# An antibody Fv against the UPF0201 protein Saci_1285

The target was the UPF0201 protein Saci_1285 from Sulfolobus acidocaldarius.

Target sequence: MTRVIVEAVVKPSEDKDKVINAIRNFFDFDKIREEEHGMEKLLIAESNSLTSLLKLHRLLREQRILDAARKYLMKSIVGSRITFMLNKQVAAIGKLSFIDKEHESPLGPIKVTIDYKDPVIVVDWLTPKTAKGVPLWENAIPPEE

Starting Fv, numbered sequentially along each chain: VH: QVQLQESGPGLVKPSETLSLTCTVSGFSINDGEWHWVRQAPGKGLEWLGVILGGGYAAYNTPFTSRLTISVDTSKNQFSLKLSSVTAADTAVYYCARNDSYDDIHWGQGTLVTVSS VL: EIVLTQSPDFQSVTPKEKVTITCRASQSINGPVHWYQQKPDQSPKLLIKHNSILESGIPSRFSGSGSGTDFTLTINSLEAEDAATYYCQQDYNLRWTFGQGTKLEIK

The predicted pose of the binder on its target:
């Protein structure tokens, strides 16, 4: 079952609407909710369609980071699930910065989870291999599950 | 300076399980695609399967019922088990690493003979 | 499922000649094609990746070309050390497919 979940913490010092905008810069969610976690809030944005990632797909190419992004996505695959983290402040200015550890994003990361029965098809769609900066293929969006 | 070294028994009896380990140095097993390829004497290269550091594996179709590939992150190793072997499984077995740039590194290979 | 068919299976060649080895995919392929050289008792050695990119340290007499279903490896002015078996390989969706191989010998 196709599912995309994007989570970000809103620190007490942060503007919630700016964190939502940081998520929306790359993810067209269908719904968003929040949970109270002590003095912080957790934003949880969701979609059941890979079309929610079309902005991400475009940004990866505009920034010419397909090779680096592919490395993060491939190493994250467990079962049918892809997980990765983005720098929240970089996302807020409409750019992507993949991170390995939560502390690389000082106010917490944006965490992305993608569920798809064959996750390698999603990775090959988002992040094709390149030669001299040019994608070796460009796949159509993976079929609905 | 990525190095891959295959190890395991060189002789396996028919119907038993062929078991090999590839020891990796120069890269973390969490970083890359970890492939097994074999070559029967006088024959071509045959891809067996691949594993990622997180445990996601894919197998060549003829081997799906007999082949298991696994990782041991604490030892920086990945392994192959091929069950119910016959003489047709006699081959040189190679491990290999690939990455997103297609910087492919091969082990030196190890001959496994299936014989009584 | 994609099948790679190489031609010829075997060729005996004179030094200094130009040699062309073809690899035909059973259908148009999205992933890159790589070319390997293998000498007896050795691991495969990558010569060309991504259809046409020459690996570091490989002599410039080797070149690769092609797209879709038809790919070629060319050896300009064959040398004695080029006697080997050559394989094309597709690399896509983490899966590898090899051609059956082409053996070159020196006359």

All structures and binding outcomes described here were computed, and none was measured.

## The heavy-chain loops and their light-chain neighbours

The first candidate carried heavy N98D + heavy Y101D + light Y92N. In the starting design, heavy Asn98 grazed target Lys129, heavy Tyr101 lay against target Asp67, and light Tyr92 rested on target Trp137 while hydrogen bonding to target Asn139. With these mutations, the prediction was that the binder might well bind just as before, so the start remained the incumbent.

Heavy Asp98 formed a salt bridge with target Lys129, but heavy Asp101 put a negative charge beside target Asp67, and light Asn92 had no lasting contact. Nearby salt bridges also rearranged. Gains and losses may have cancelled.

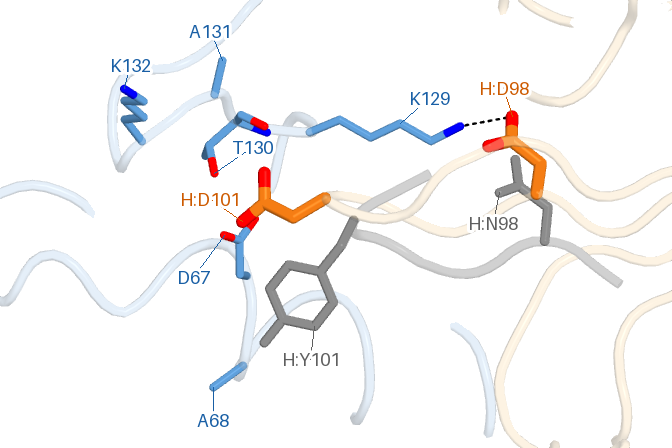
Heavy Y101D + heavy N98D near target Asp67, Lys129 and Thr130, with old side chains in gray, new ones in orange and target residues in blue. These views use one predicted model apiece and draw its polar contacts as dashes; the description keeps to bonds found in a majority of the models.

Heavy Y56N + heavy D102R + light P32F came next. Heavy Tyr56 had covered target Ile77, Pro119 and Val120 and hydrogen bonded to Asp118. Heavy Asp102 had paired with target Lys129, and light Pro32 had sat against target Leu136 and Trp137. Introducing the set was predicted to lower binding sharply, and it was dropped.

The complex could not be modelled reliably. Losing an aromatic ring, facing a lysine with arginine and crowding the proline's site were all plausible causes, but none was isolated.

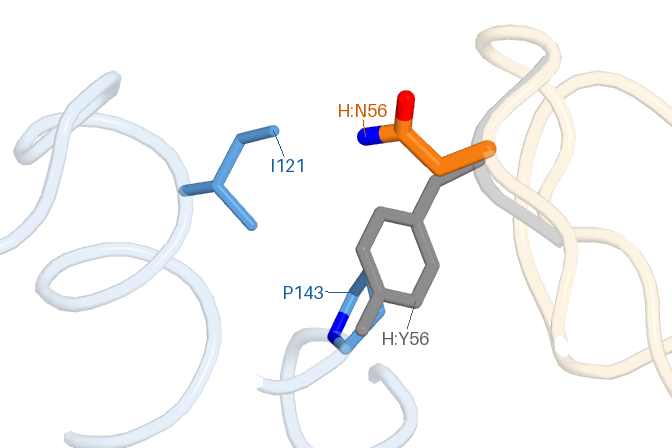
Heavy Y56N, with the old binder laid onto the new pose and target Ile121 and Pro143 drawn.

Heavy G54W replaced a CDR-H2 glycine that only brushed target Ile77 and Val78. Set against the incumbent, this variant's computed binding was far inferior, and the glycine stayed. No dependable pose emerged to explain why. Glycine fits tight spaces and unusual backbone angles, so tryptophan may have clashed or distorted the loop.

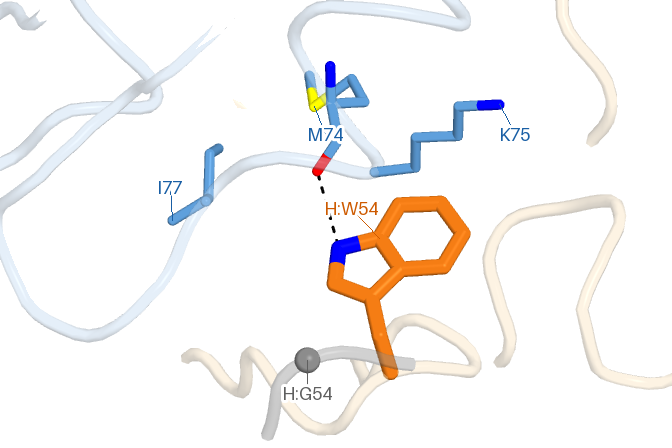
Heavy G54W beside target Met74, Lys75 and Ile77.

## CDR-L3 and CDR-L1

Light N93H changed a CDR-L3 asparagine that hydrogen bonded to Asp124, on a target helix. With this mutation, the binder was expected to bind more avidly, and it became the incumbent.

Light His93 kept the hydrogen bond and also nestled against target Ile121 and Asp124. An imidazole offers both polar atoms and a flat surface, which may have helped in this background, even though packing elsewhere on target Arg70, Ala131 and Trp137 diminished.

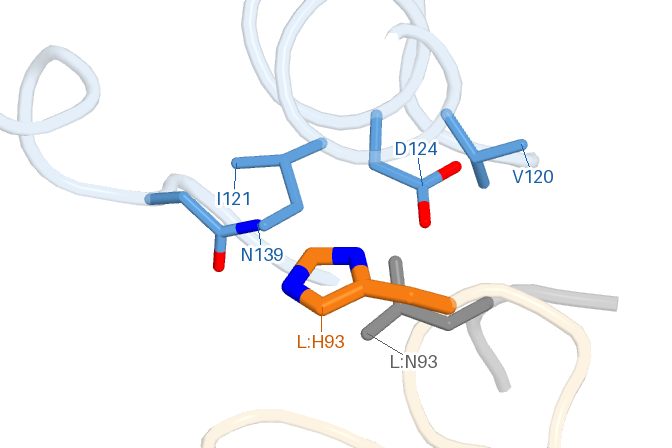
Light N93H among target Val120, Ile121, Asp124 and Asn139.

Light I29V shortened a CDR-L1 residue with no persistent target contact. Introducing it left predicted binding intact, and the incumbent stood. Valine did not engage the target either, so this conservative change probably went unfelt at the interface.

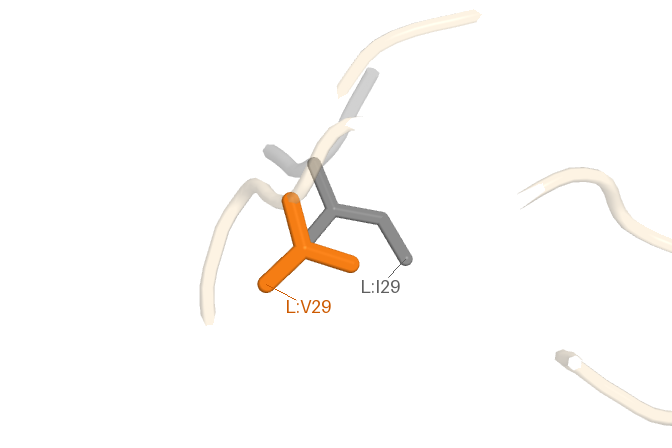
Light I29V, with no target residue close enough to draw.

## The target's Arg70 helix and Trp137 loop

Heavy E33Y replaced the CDR-H1 glutamate that formed a salt bridge with target Lys129. Compared with the incumbent, the variant was indistinguishable in modelled binding and was not kept. Heavy Tyr33 hydrogen bonded to target Arg70 and leaned on target Met74, which heavy Leu52 released. One useful set of contacts had apparently been traded for another.

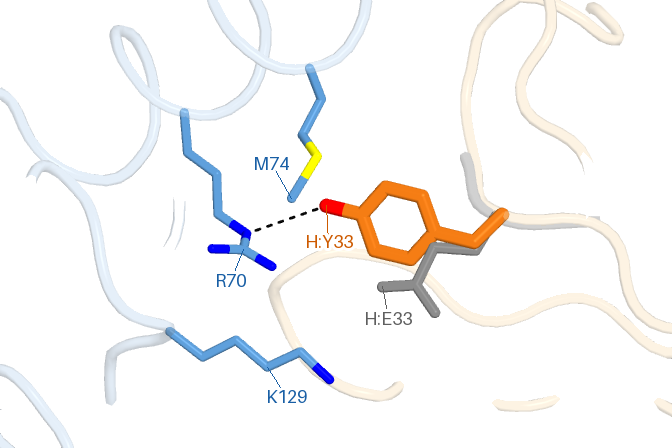
Heavy E33Y with target Arg70, Met74 and Lys129.

Light N30H altered a CDR-L1 asparagine that hydrogen bonded to the backbone of target Glu138. With histidine there, the binder was likely, by prediction, to bind as before, so asparagine stayed. Light His30 merely skimmed target Leu136 and Trp137, while light His50 and Tyr92 regained contacts, perhaps offsetting the missing bond.

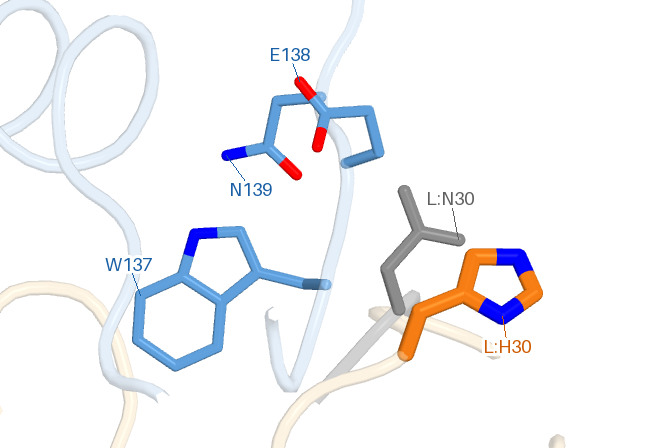
Light N30H near target Trp137, Glu138 and Asn139.

The next candidate combined heavy E33Y + heavy A58R + heavy S100D. Heavy Glu33 had paired with target Lys129, heavy Ala58 in CDR-H2 had no regular partner, and heavy Ser100 in CDR-H3 had lightly touched target Arg70, Lys71, Lys129 and Thr130. Introducing the combination raised predicted binding slightly, and it became the incumbent, with light His93 retained.

Heavy Tyr33 settled on target Met74. Heavy Arg58 formed a salt bridge with target Asp118 and lay along Val120, while heavy Asp100 packed and paired with target Arg70. Since heavy E33Y alone had been neutral, the newly matched charges were a plausible source of the gain, although neither was tested separately.

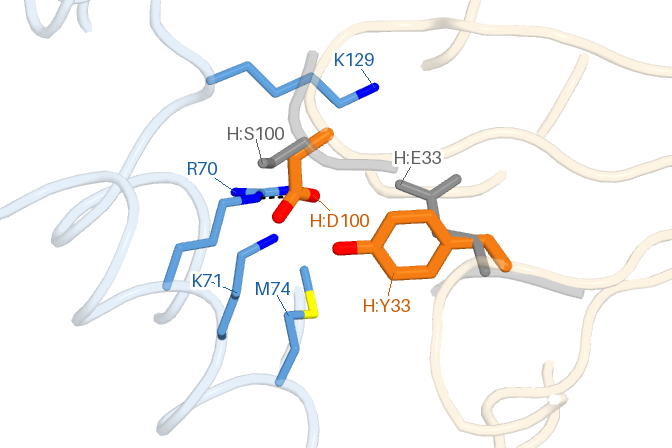
Heavy S100D + heavy E33Y with target Arg70, Lys71, Met74 and Lys129.

Light N30I replaced an asparagine that by then rested against target Trp137. Set beside the new incumbent, the variant showed equivalent computed binding and was passed over. Isoleucine met the same tryptophan, and light Tyr92 and His93 gained contacts as heavy Tyr56 left target Pro119. Added hydrophobicity here seemed to offer little.

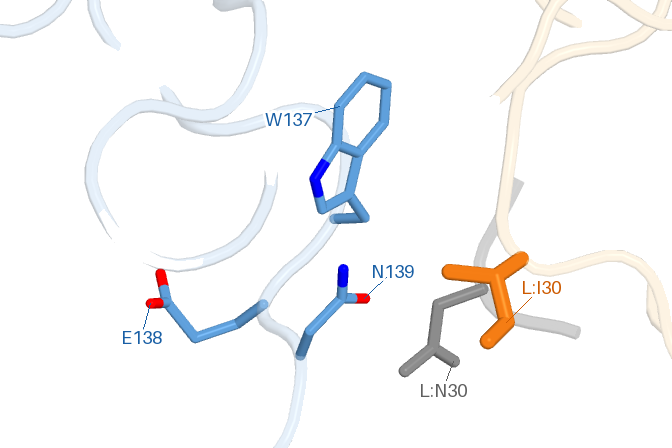
Light N30I beside target Trp137, Glu138 and Asn139.

## The CDR3 loops and the CDR-L1 edge

Light H93E put an acid in place of the histidine that touched target Ile121 and hydrogen bonded to Asp124. With glutamate, the model suggested, the binder might well bind just as before, and histidine was retained.

Light Glu93 came near the like charge of target Asp118, but its backbone hydrogen bonded to target Asp124. That bond, which needs no particular side chain, may have cushioned the change, along with renewed contacts from light Tyr92.

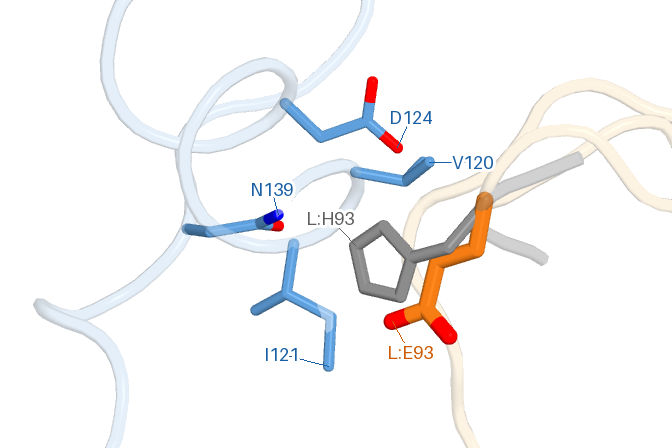
Light H93E with target Val120, Ile121 and Asp124.

Heavy Y101K exchanged the CDR-H3 tyrosine that lay against target Asp67 and hydrogen bonded to it. Introducing lysine was predicted to preserve binding, and the incumbent held. Despite its opposite charge, heavy Lys101 formed no stable pair with target Asp67. Heavy Asp100 gained a salt bridge to target Lys71, so the surrounding loop may have compensated.

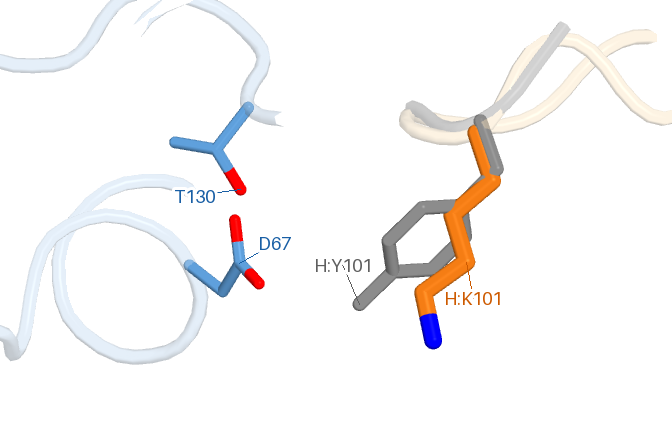
Heavy Y101K near target Asp67 and Thr130.

Heavy N98D + heavy Y101H + light N30Y followed. The old residues had, respectively, grazed target Lys129, bonded to and packed against target Asp67, and rested on target Trp137. Weighed against the incumbent, the variant had much the same predicted binding and was not adopted.

Heavy Asp98 again paired with target Lys129, heavy His101 hydrogen bonded to the backbone of target Thr130, and light Tyr30 met target Trp137 through packing and a backbone hydrogen bond. Heavy Tyr56 and light Pro32 lost some packing. New polar contacts must repay the cost of shedding water, which may have limited their value.

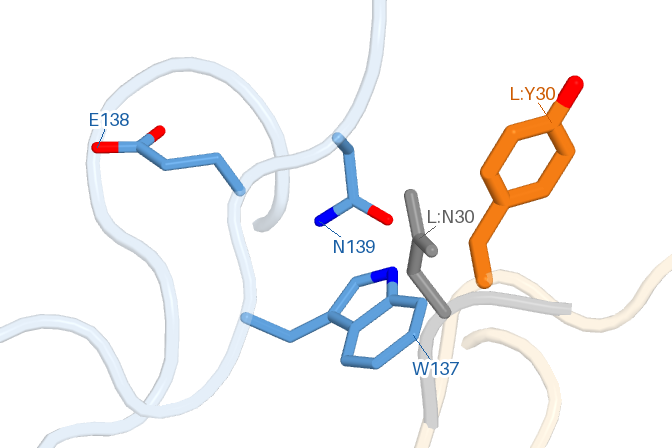
Light N30Y with target Trp137, Glu138 and Asn139.

Light G31V added a branched side chain where a CDR-L1 glycine just reached target Trp137. With valine, the binder was predicted to bind slightly more avidly, and this candidate became the incumbent.

Light Val31 still made only glancing contact, so its own packing did not explain the gain. Light Pro32 shifted from target Trp137 to Leu136, light Tyr92 engaged target Trp137 and Asn139, and heavy Tyr56 left target Pro119. Valine may have restricted the loop's flexibility and helped seat its neighbours.

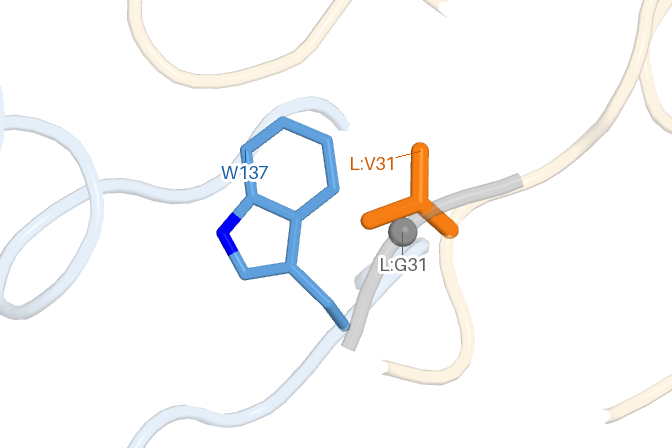
Light G31V beside target Trp137.

## CDR-L3 and CDR-L2

Light H93Y enlarged a residue that packed against target Ile121 and Asp124 and held the latter through side-chain and backbone hydrogen bonds. Introducing tyrosine left computed binding essentially intact, and the incumbent was unchanged. Light Tyr93 spread over target Val120, Ile121 and Asp124 without those bonds, and light Tyr92 disengaged. Broader packing may have made up the difference.

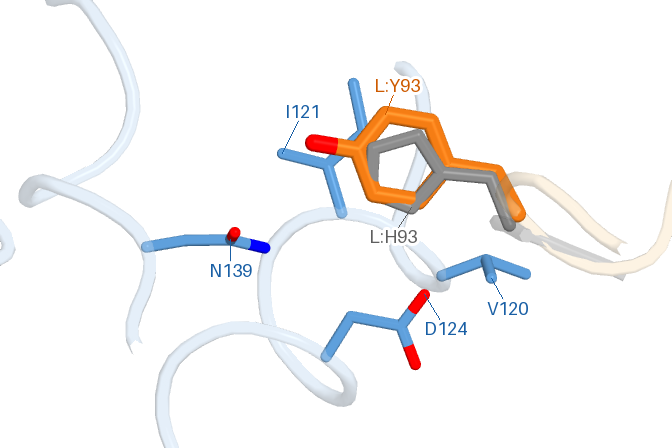
Light H93Y among target Val120, Ile121, Asp124 and Asn139.

Light Y92D removed the tyrosine that lay on target Trp137 and hydrogen bonded to Asn139. Against the incumbent, the variant's predicted binding was indistinguishable, and tyrosine stayed. Light Asp92 found no steady partner, while light Pro32 moved back to target Trp137 and heavy Tyr56 to target Pro119. Together with the earlier candidate containing light Y92N, this suggested that the tyrosine's contacts were dispensable.

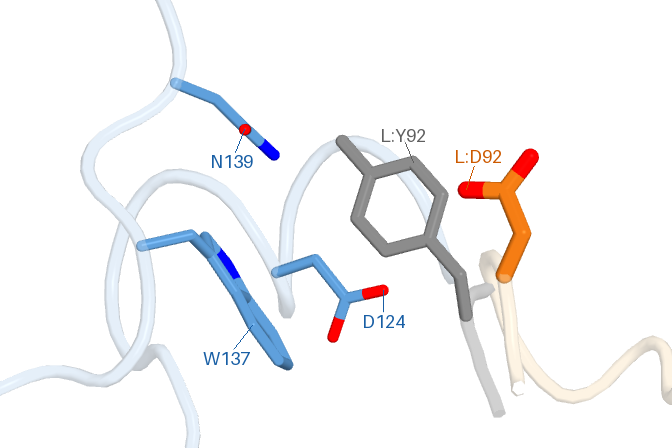
Light Y92D near target Asp124, Trp137 and Asn139.

Light H93N restored the starting residue in place of the histidine contacting target Ile121 and Asp124. With asparagine back, the binder was expected to bind about as well as the incumbent, which was retained.

Light Asn93 kept the side-chain and backbone hydrogen bonds to target Asp124 but lacked the ring's packing, and light Leu94 slipped off target Met74. The contacts did not explain why histidine's earlier advantage had faded. It may have depended on the surrounding sequence.

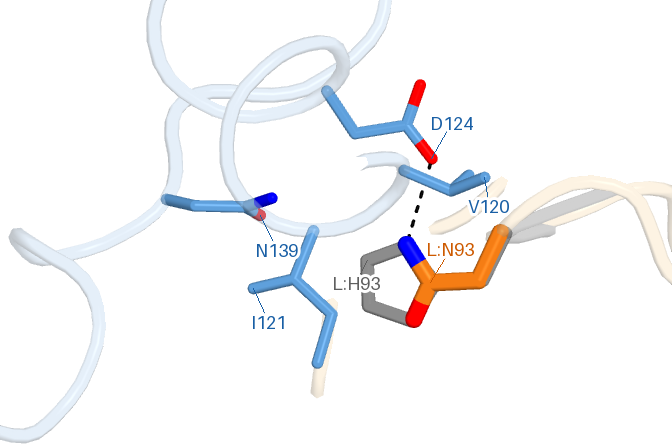
Light H93N with target Val120, Ile121 and Asp124.

Light H50V changed the CDR-L2 histidine that leaned on target Leu136. Introducing valine left modelled binding about the same, and it was not carried forward. The smaller residue scarcely reached that leucine, while heavy Tyr101 moved from target Asp67 to Lys71. The histidine's packing was probably minor or readily offset.

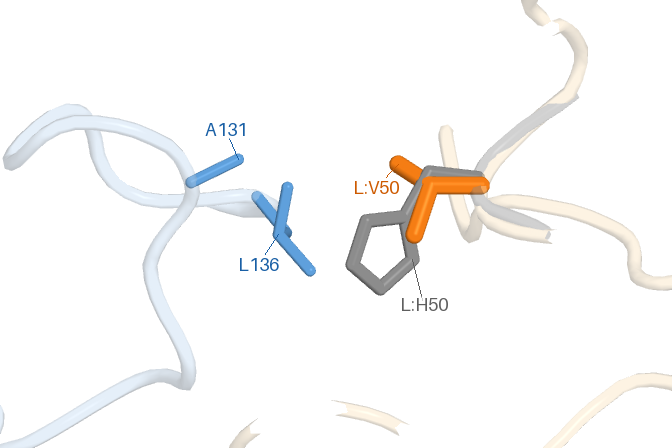
Light H50V beside target Ala131 and Leu136.

## The interface as a whole

The best design carried heavy E33Y + heavy A58R + heavy S100D + light G31V + light N93H. Its interface was modelled with confidence, and its predicted binding was far better than that of the start.

Final Fv: VH: QVQLQESGPGLVKPSETLSLTCTVSGFSINDGYWHWVRQAPGKGLEWLGVILGGGYARYNTPFTSRLTISVDTSKNQFSLKLSSVTAADTAVYYCARNDDYDDIHWGQGTLVTVSS VL: EIVLTQSPDFQSVTPKEKVTITCRASQSINVPVHWYQQKPDQSPKLLIKHNSILESGIPSRFSGSGSGTDFTLTINSLEAEDAATYYCQQDYHLRWTFGQGTKLEIK

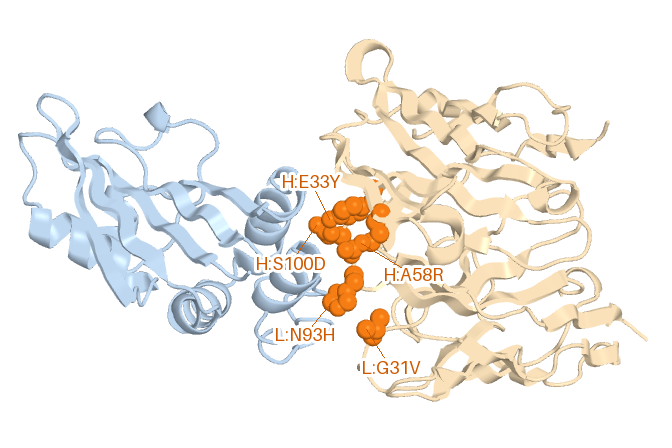
The final complex, with the target in pale blue, the binder in pale orange and side chains that differ from the start as orange spheres.

The predictions favored a binder that matched the target's charges around a hydrophobic patch. Acids at heavy 102 and light 91 met target Lys129, an acid at heavy 100 met target Arg70, and arginine at heavy 58 met target Asp118. Aromatic and aliphatic side chains (heavy Tyr33, Leu52 and Tyr56, and light Leu94) covered target Met74, Ile77 and Val120. Several of these roles rested on modelled contacts and were never tested singly.

On the light chain, the predictions slightly preferred valine to glycine at 31, beside the proline that touched target Leu136. Histidine at light 93 suited target Ile121 and Asp124, although glutamate, tyrosine and asparagine matched it in later backgrounds. Light 29, 30, 50 and 92 and heavy 101 tolerated the replacements tried, with no predicted gain.

The predictions argued against tryptophan in place of heavy Gly54, and against jointly removing the ring at heavy 56, reversing the charge at heavy 102 and enlarging light Pro32.